# Side-chain changes in a nanobody against a SAD domain protein

The starting design is a 121-residue nanobody that sits against helices and neighbouring loops of its target, a threonyl/alanyl tRNA synthetase SAD domain-containing protein from Odoribacteraceae. All structures and outcomes here are computed predictions, untested by experiment.

Target sequence, possibly a single domain: MEQEIQLNAHNKQEYPPMHTAEHLLNSQMVKYFHCERSFSAHIEKKKSKCDYHFKTAPAAEDIAMVEQAVNDIIQQNINVEEIFYPIEQVPASINLTRLPEPGIKTIRVIRIGDYDQCACIGQHVTNTAEIGTFRVISFDFNDGVLRIRFKLQTEEQKNKRE

Starting nanobody: EVQLVESGGGVVQPGGSLRLSCAASGFTFSRKVMYWYRQAAGIERELIASIGLGGNPKYVDSVKGRFTISRDNSENTMYLQMNSLRAEDTGLYYCAADRGLKLPTPENLYWGQGTLVTVSS

Folding the sequences together gives this model.
């Protein structure tokens, strides 16, 4: 399949911390590598993955730097804003090419401080403190596609025995 | 201290070429996204090109296909090769670097002093 079908839609709706983490990951990937935002994502409670179009494999050091950048943003305890714009007033930087219907008059934008903003219809945390610690589990690169697998750890999880 | 020093500006006829350089110091060059901005008389600075860590460029439409941004991490230097220059390319060209993790607005960048490019017949 060219794109994986979401077979478990309620998982997608049930875990806003991971969805907000995905936005931060995308923002830092785009910023540092000048790639597009992920073209395919599976956002689940325990672990998630994002796929990116890349021309060459990134260095592991650069992926580690993105992981650190995402966590540095999380630790600033930033309010996650929901903003509704009339479509003619949407900031030019926001990509509108993926809108489901061309007749839409109002665009929901999720903004995370000065770090990210994009059109989005999913649920998010209200503050980045709710995300926990972002961890890249693995990444691989095959035929122009970089896949990054990641998870979140809360303070409760970090304090567990194992 | 962060320093960005542009060079390579000058006077050139339409259709000509120039290569700009930006020597950088005071930060880890290979870990920063780098930018070229330009400012024509009476106009605010505009982003024209940027280059990511892996060397992937981005361009605005008005320079795409004519300008090539590149970087040499071993020399801490970014370049802008400008071909097929037009009168509207005239202006001050600024090197800029990411200051932090925020979106790249003028307030969130380190700036050089600029190098003047004049395209005239």
């Amino acid at each position: 399949m060219e794109q994986e079908i979401q077979l478990n839609a309620h998982n997608k709706q049930e875990y806003p911390p991971m969805h907000t983490a995905e936005h931060l990951l995308n923002s830092q990937m785009v910023k540092y590598f000048h790639c597009e935002r992920s073209f395919s994502a599976h956002i689940e409670k325990k672990k998630s993955k994002c796929d990116y179009h890349f021309k060459t494999a990134p260095a592991a050091e650069d992926i580690a730097m993105v992981e650190q950048a995402v966590n540095d943003i999380i630790q600033q305890n930033i309010n996650v804003e929901e903003i509704f714009y009339p479509i003619e007033q949407v900031p030019a930087s926001i990509n509108l090419t993926r809108l489901p219907e061309p007749g839409i008059k109002t665009i929901r934008v999720i903004r995370i401080g000065d770090y990210d903003q994009c059109a989005c219809i999913g649920q998010h945390v209200t503050n980045t403190a709710e995300i926990g610690t972002f961890r890249v589990i693995s990444f691989d690169f095959n035929d122009g596609v970089l896949r990054i697998r990641f998870k979140l750890q809360t303070e409760e999880q970090k304090n567990k025995r194992e | 201290e962060v320093q960005l020093v542009e060079s390579g500006g000058g006077v050139v006829q339409p259709g000509g070429s120039l290569r700009l350089s930006c020597a950088a110091s005071g930060f880890t060059f290979s870990r920063k996204v780098m930018y070229w901005y330009r400012q024509a008389a009476g106009i605010e600075r505009e982003l024209i090109a940027s280059i990511g860590l892996g060397g992937n460029p981005k361009y605005v439409d008005s320079v795409k296909g004519r300008f090539t941004i590149s970087r040499d991490n071993s020399e801490n230097t970014m370049y802008l090769q400008m071909n097929s220059l037009r009168a509207e390319d005239t202006g001050l060209y600024y090197c800029a670097a990411d200051r932090g993790l925020k979106l790249p607005t003028p307030e969130n960048l380190y700036w050089g002093q600029g190098t003047l490019v004049t395209v005239s017949s």

Numbering is sequential along each chain, with no antibody scheme. The binder's CDR1 reaches target Tyr32, Glu61 and Met65, while CDR2 hydrogen-bonds along target Tyr32, Phe33 and His34. CDR3 surrounds target Lys31 and extends to Ala69, Ile73, Asp114 and Tyr115.

## Arg31 to Lys

Q: What happens when binder Arg31, in CDR1, becomes Lys?

A: It brings a predicted gain and is kept. Arg pairs with target Glu61 and touches Met65, whereas Lys forms salt bridges with Glu61 and Asp62. Its compact charged tip may suit this acidic patch better.

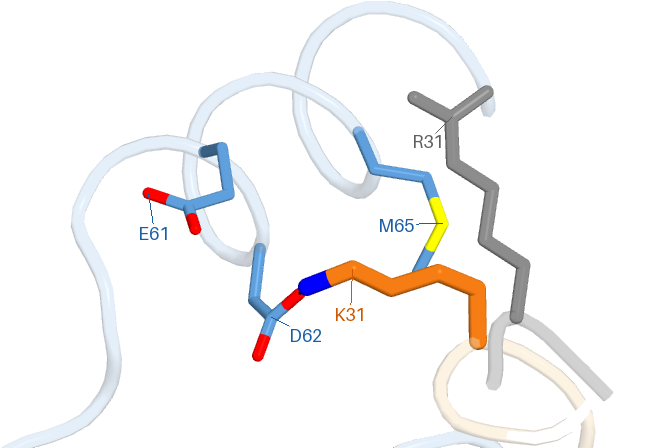
Arg31 to Lys, with the old side chain gray, the new one orange, and target Glu61, Asp62 and Met65 blue. Throughout, dashed lines are the polar contacts of just the one model drawn; the description keeps to bonds found in a majority of the models.

## Lys102 to Val

Q: How does changing binder Lys102 to Val in CDR3 fare?

A: The design underperforms badly in silico, so Lys stays. Val still touches target Tyr115, but loses the Asp114 contact and the backbone hydrogen bond to target Lys31. Branching close to the backbone may distort the loop.

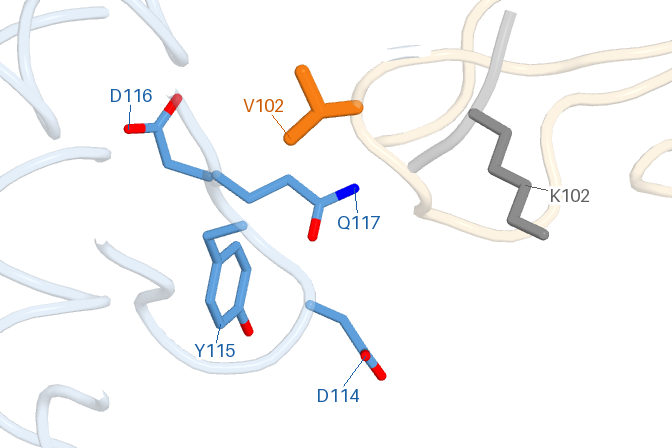
Lys102 to Val near target Asp114 and Tyr115, with the old binder laid onto the new pose.

## Ser50 to His

Q: What follows from changing binder Ser50 to His in CDR2?

A: The predicted loss is large, and the change is dropped. Ser nestles against target His34 and hydrogen-bonds to it. With His, the binder cannot be placed reliably, so crowding by the ring is only a possible explanation.

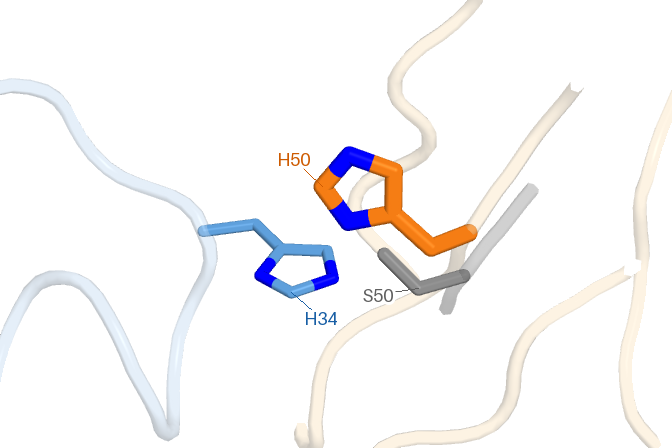
Ser50 to His beside target His34.

## Leu101 to Phe

Q: What if binder Leu101, in CDR3, becomes Phe?

A: This is predicted to stabilize the complex and is carried forward. Leu touches target Ala69, Asp72, Ile73 and Tyr115, while Phe lies along Met65, Gln68, Ala69 and Asp72. The broad ring may cover this helix well enough to offset what disappears: backbone hydrogen bonds from binder positions 100 and 101 to target Lys31, binder Lys31's bridge to Glu61, and binder Lys102's contact with Asp114.

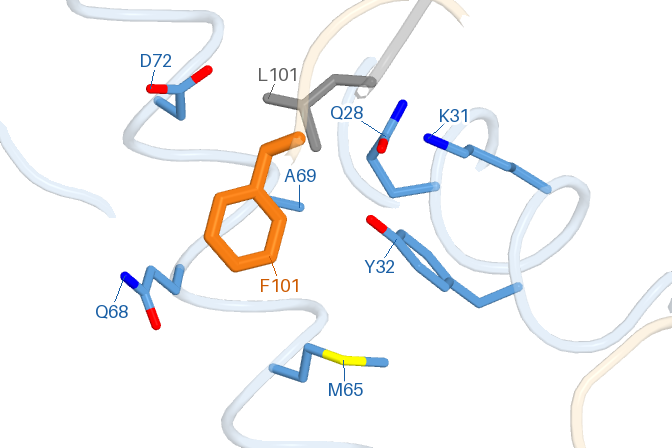
Leu101 to Phe with target Met65, Gln68, Ala69 and Asp72.

## Lys102 to Gly

Q: How does binder Lys102 to Gly compare with the best design so far?

A: The prediction is about level, and Lys is retained. Both residues hydrogen-bond to target Lys31 through the backbone, suggesting that this bond matters more than the side chain.

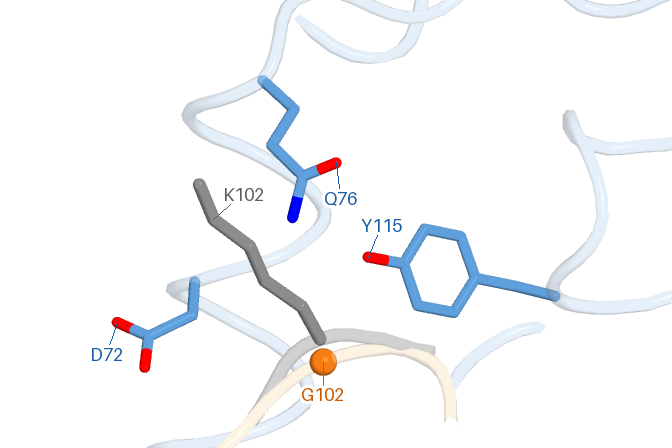
Lys102 to Gly near target Asp72, Gln76 and Tyr115.

## Lys31 to Pro

Q: What does changing binder Lys31 to Pro do?

A: The design is less likely to bind, by the model, and is set aside. The salt bridge to target Asp62 goes, and Pro finds no lasting contact. The acidic patch appears to favor a positive charge.

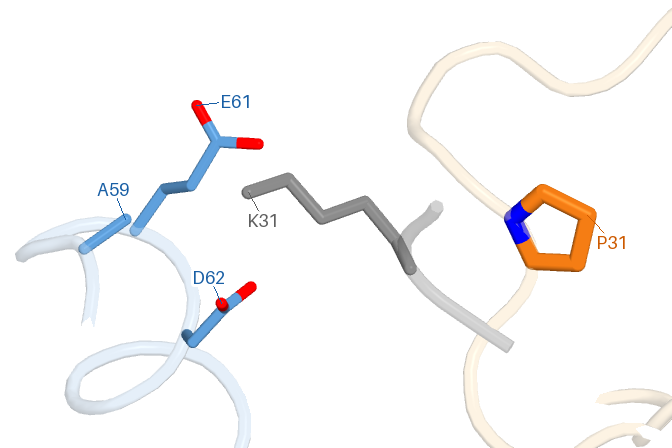
Lys31 to Pro near target Ala59, Glu61 and Asp62.

## Gly54 to Leu

Q: What comes of changing binder Gly54 to Leu in CDR2?

A: It outperforms the best design so far in silico and is adopted. Gly has no consistent contact, but Leu reaches target Phe33, Phe54 and Pro58, probably burying a hydrophobic patch that was left open.

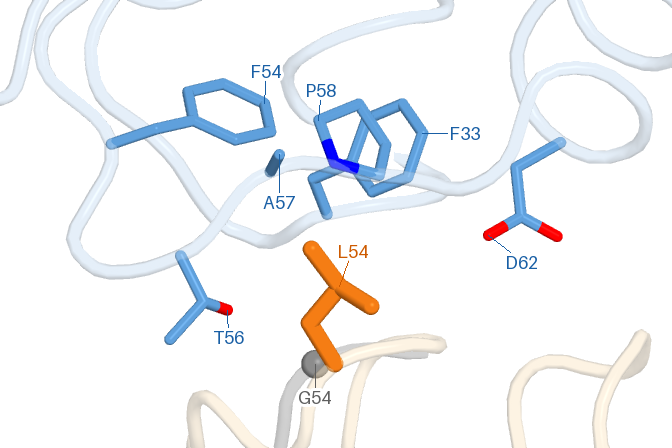
Gly54 to Leu with target Phe33, Phe54 and Pro58.

## Asp98 to Trp

Q: What happens if binder Asp98, in CDR3, becomes Trp?

A: A large predicted loss rules it out. Asp forms a salt bridge with target Lys31, while Trp only leans on that lysine and Tyr32. Binder Gly52 also loses its hydrogen bond to target His34, and Phe101 its contact with Gln68. Bulk seems a poor substitute for the charge pair.

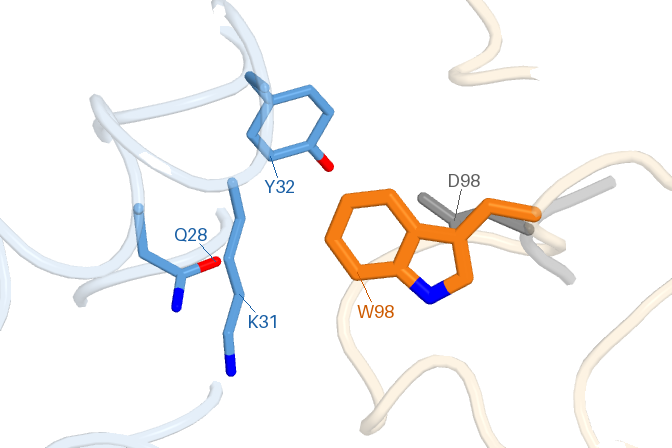
Asp98 to Trp beside target Gln28, Lys31 and Tyr32.

## Gly52 to Ser

Q: How does binder Gly52 to Ser, in CDR2, turn out?

A: It is predicted to destabilize the complex severely, so Gly remains. Ser touches target Phe33 and His34 but lacks Gly's backbone hydrogen bond to His34. Binder Asn56 picks up such a bond, while Leu53 leaves target Phe33. Even a small side chain may disturb this close fit.

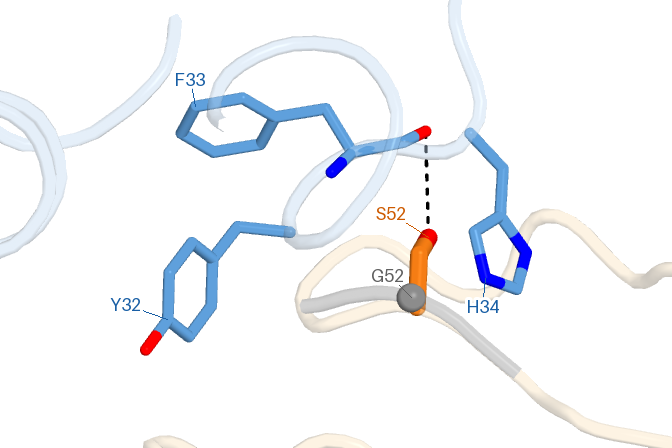
Gly52 to Ser beside target Tyr32, Phe33 and His34.

## Phe101 to Met

Q: What is the effect of changing binder Phe101 to Met?

A: Met underperforms in silico, and Phe stays. Contacts with target Ala69 and Asp72 persist, but Ile73 and Tyr115 replace Met65 and Gln68, and binder Leu53 loses target Asp62. Met sits much as Leu101 did, suggesting that the ring's placement along the helix is preferable.

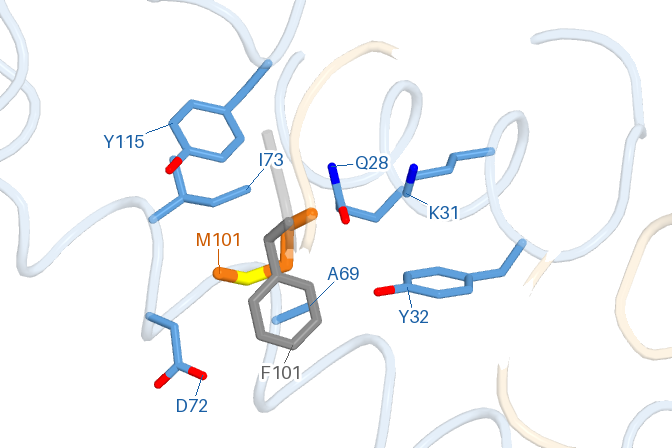
Phe101 to Met near target Ala69, Asp72, Ile73 and Tyr115, with the old binder laid onto the new pose.

## Gly52 to Phe

Q: What if binder Gly52 becomes Phe?

A: By the model, binding is far less likely, and the change is discarded. The ring touches target Lys31 through His34, and binder Phe101 gains contacts too. However, binder positions 50 and 52 lose their hydrogen bonds to His34, and Leu53 and Asn56 shed contacts. As with Ser, a side chain apparently unseats CDR2.

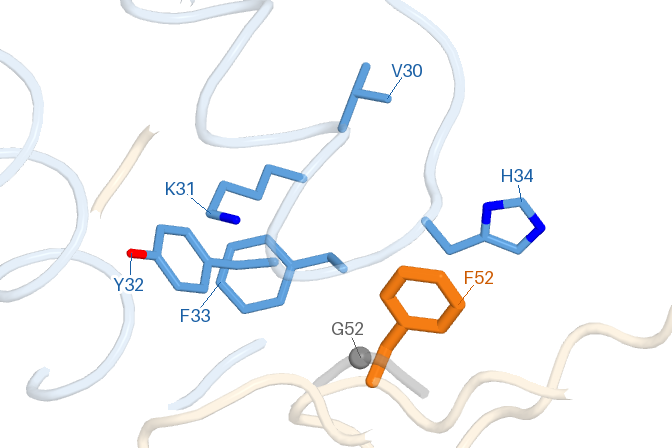
Gly52 to Phe beside target Val30 through His34.

## Lys102 to Asn

Q: Where does changing binder Lys102 to Asn lead?

A: It leads to a steep predicted loss and is not kept. Asn hydrogen-bonds with target Ser27, Gln28, Asp114 and Tyr115, but like Val it gives up the backbone bond to target Lys31. Binder Leu53 loses target Asp62, and Asn56 loses Phe33 and His34. The new bonds may come at the expense of CDR2's fit.

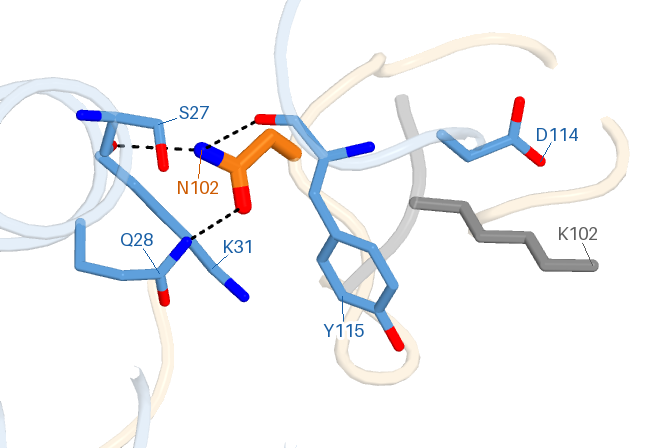
Lys102 to Asn near target Ser27, Gln28, Lys31, Asp114 and Tyr115, with the old binder laid onto the new pose.

## Gly100 to Arg

Q: How does binder Gly100 to Arg, in CDR3, compare?

A: The computed outcome hardly moves, so Gly stays. Gly only grazes target Lys31 and Tyr32, and Arg merely brushes that lysine, finding no partner for its charge.

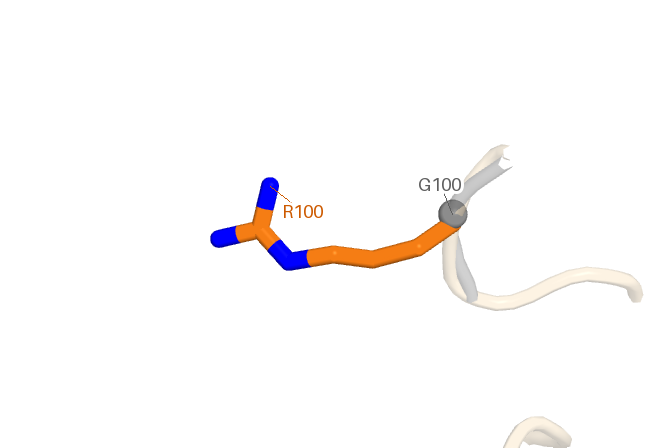
Gly100 to Arg, with no target residue close enough to draw.

## Leu103 to Tyr

Q: What does binder Leu103 to Tyr do in CDR3?

A: The designs roughly tie in silico, and Leu is retained. Both side chains rest on target Asp114 and Tyr115. Tyr adds a backbone hydrogen bond to Tyr115 without evident benefit.

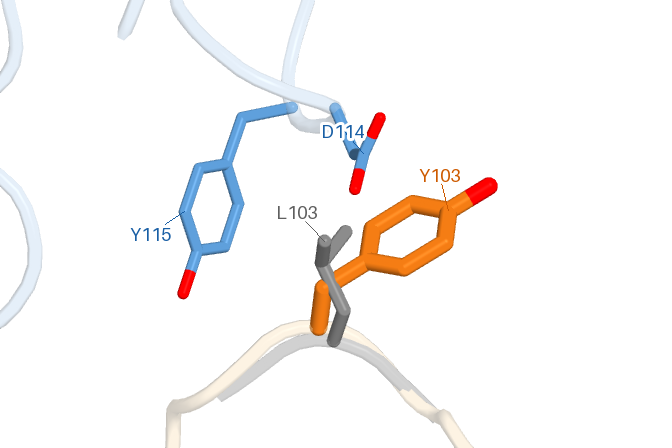
Leu103 to Tyr beside target Asp114 and Tyr115.

## Ile51 to Lys

Q: What happens when binder Ile51, in CDR2, becomes Lys?

A: The complex is predicted to be much less stable, so Ile stays. Either residue scarcely reaches target His34, so direct contacts do not explain this. Elsewhere, binder Leu53 and Asn56 lose contacts while Val33, Gly100 and Phe101 gain some. Ile may support CDR2 from within the nanobody.

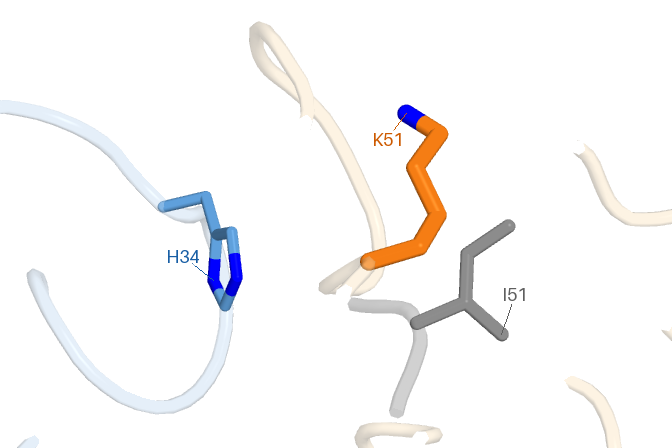
Ile51 to Lys near target His34.

## Lys58 to Leu

Q: How does changing binder Lys58 to Leu in CDR2 fare?

A: It is about neutral in the model and is not adopted. Both residues lie against target His34, so a hydrocarbon chain seems sufficient, with or without a charge.

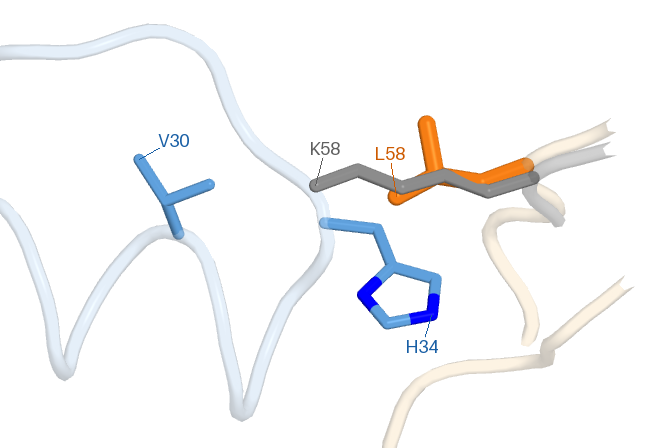
Lys58 to Leu near target Val30 and His34.

## Gly100 to Tyr

Q: What results from changing binder Gly100 to Tyr?

A: A predicted loss leaves Gly in place. Tyr only skims target Lys31, as Arg did, but here binder Phe101 loses target Gln68. The added ring may disturb its neighbour.

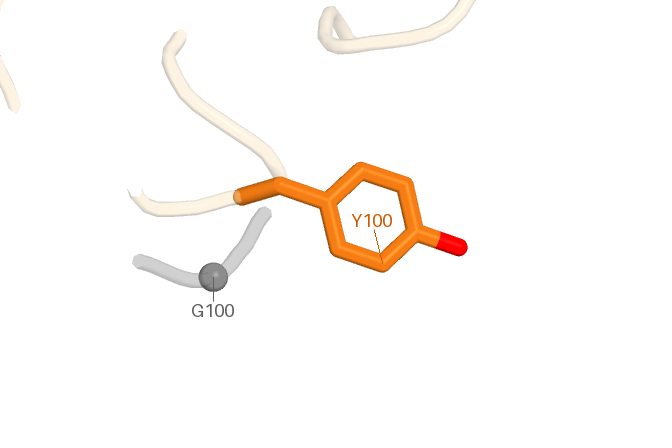
Gly100 to Tyr, with no target residue close enough to draw.

## Arg31 to Lys, Gly54 to Leu and Leu101 to Phe

The best design overall combines these changes and, by the model, is far more likely to bind than the starting design. Its interface is predicted with confidence.

Final nanobody: EVQLVESGGGVVQPGGSLRLSCAASGFTFSKKVMYWYRQAAGIERELIASIGLLGNPKYVDSVKGRFTISRDNSENTMYLQMNSLRAEDTGLYYCAADRGFKLPTPENLYWGQGTLVTVSS

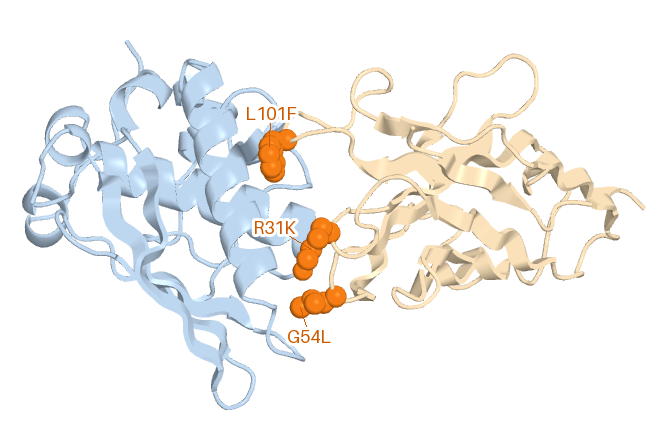
The final complex, with the target pale blue, the binder pale orange and the changed side chains as orange spheres.

## What this target wants from a binder

The predictions favor hydrophobic cover from binder Leu54 over target Phe33, Phe54 and Pro58, and from Phe101, rather than Leu or Met, along the Met65 to Asp72 helix. They also favor matched charges: binder Lys31 by target Asp62, and binder Asp98 by target Lys31.

Along target Tyr32 to His34, the preferred CDR2 keeps a small hydrogen-bonding Ser50, hydrophobic Ile51 and a bare Gly52, with Leu53 and Asn56 holding their contacts. Binder position 102 accepts Lys or Gly, which preserve its backbone bond to target Lys31. Position 58 tolerates Leu, 100 tolerates Arg and 103 tolerates Tyr.

The predictions argue against Pro at binder position 31, Tyr at 100, Val or Asn at 102, a charge at 51, and added bulk at 50, 52 or 98. Extra contacts tend not to pay when they displace CDR2's hydrogen bonds.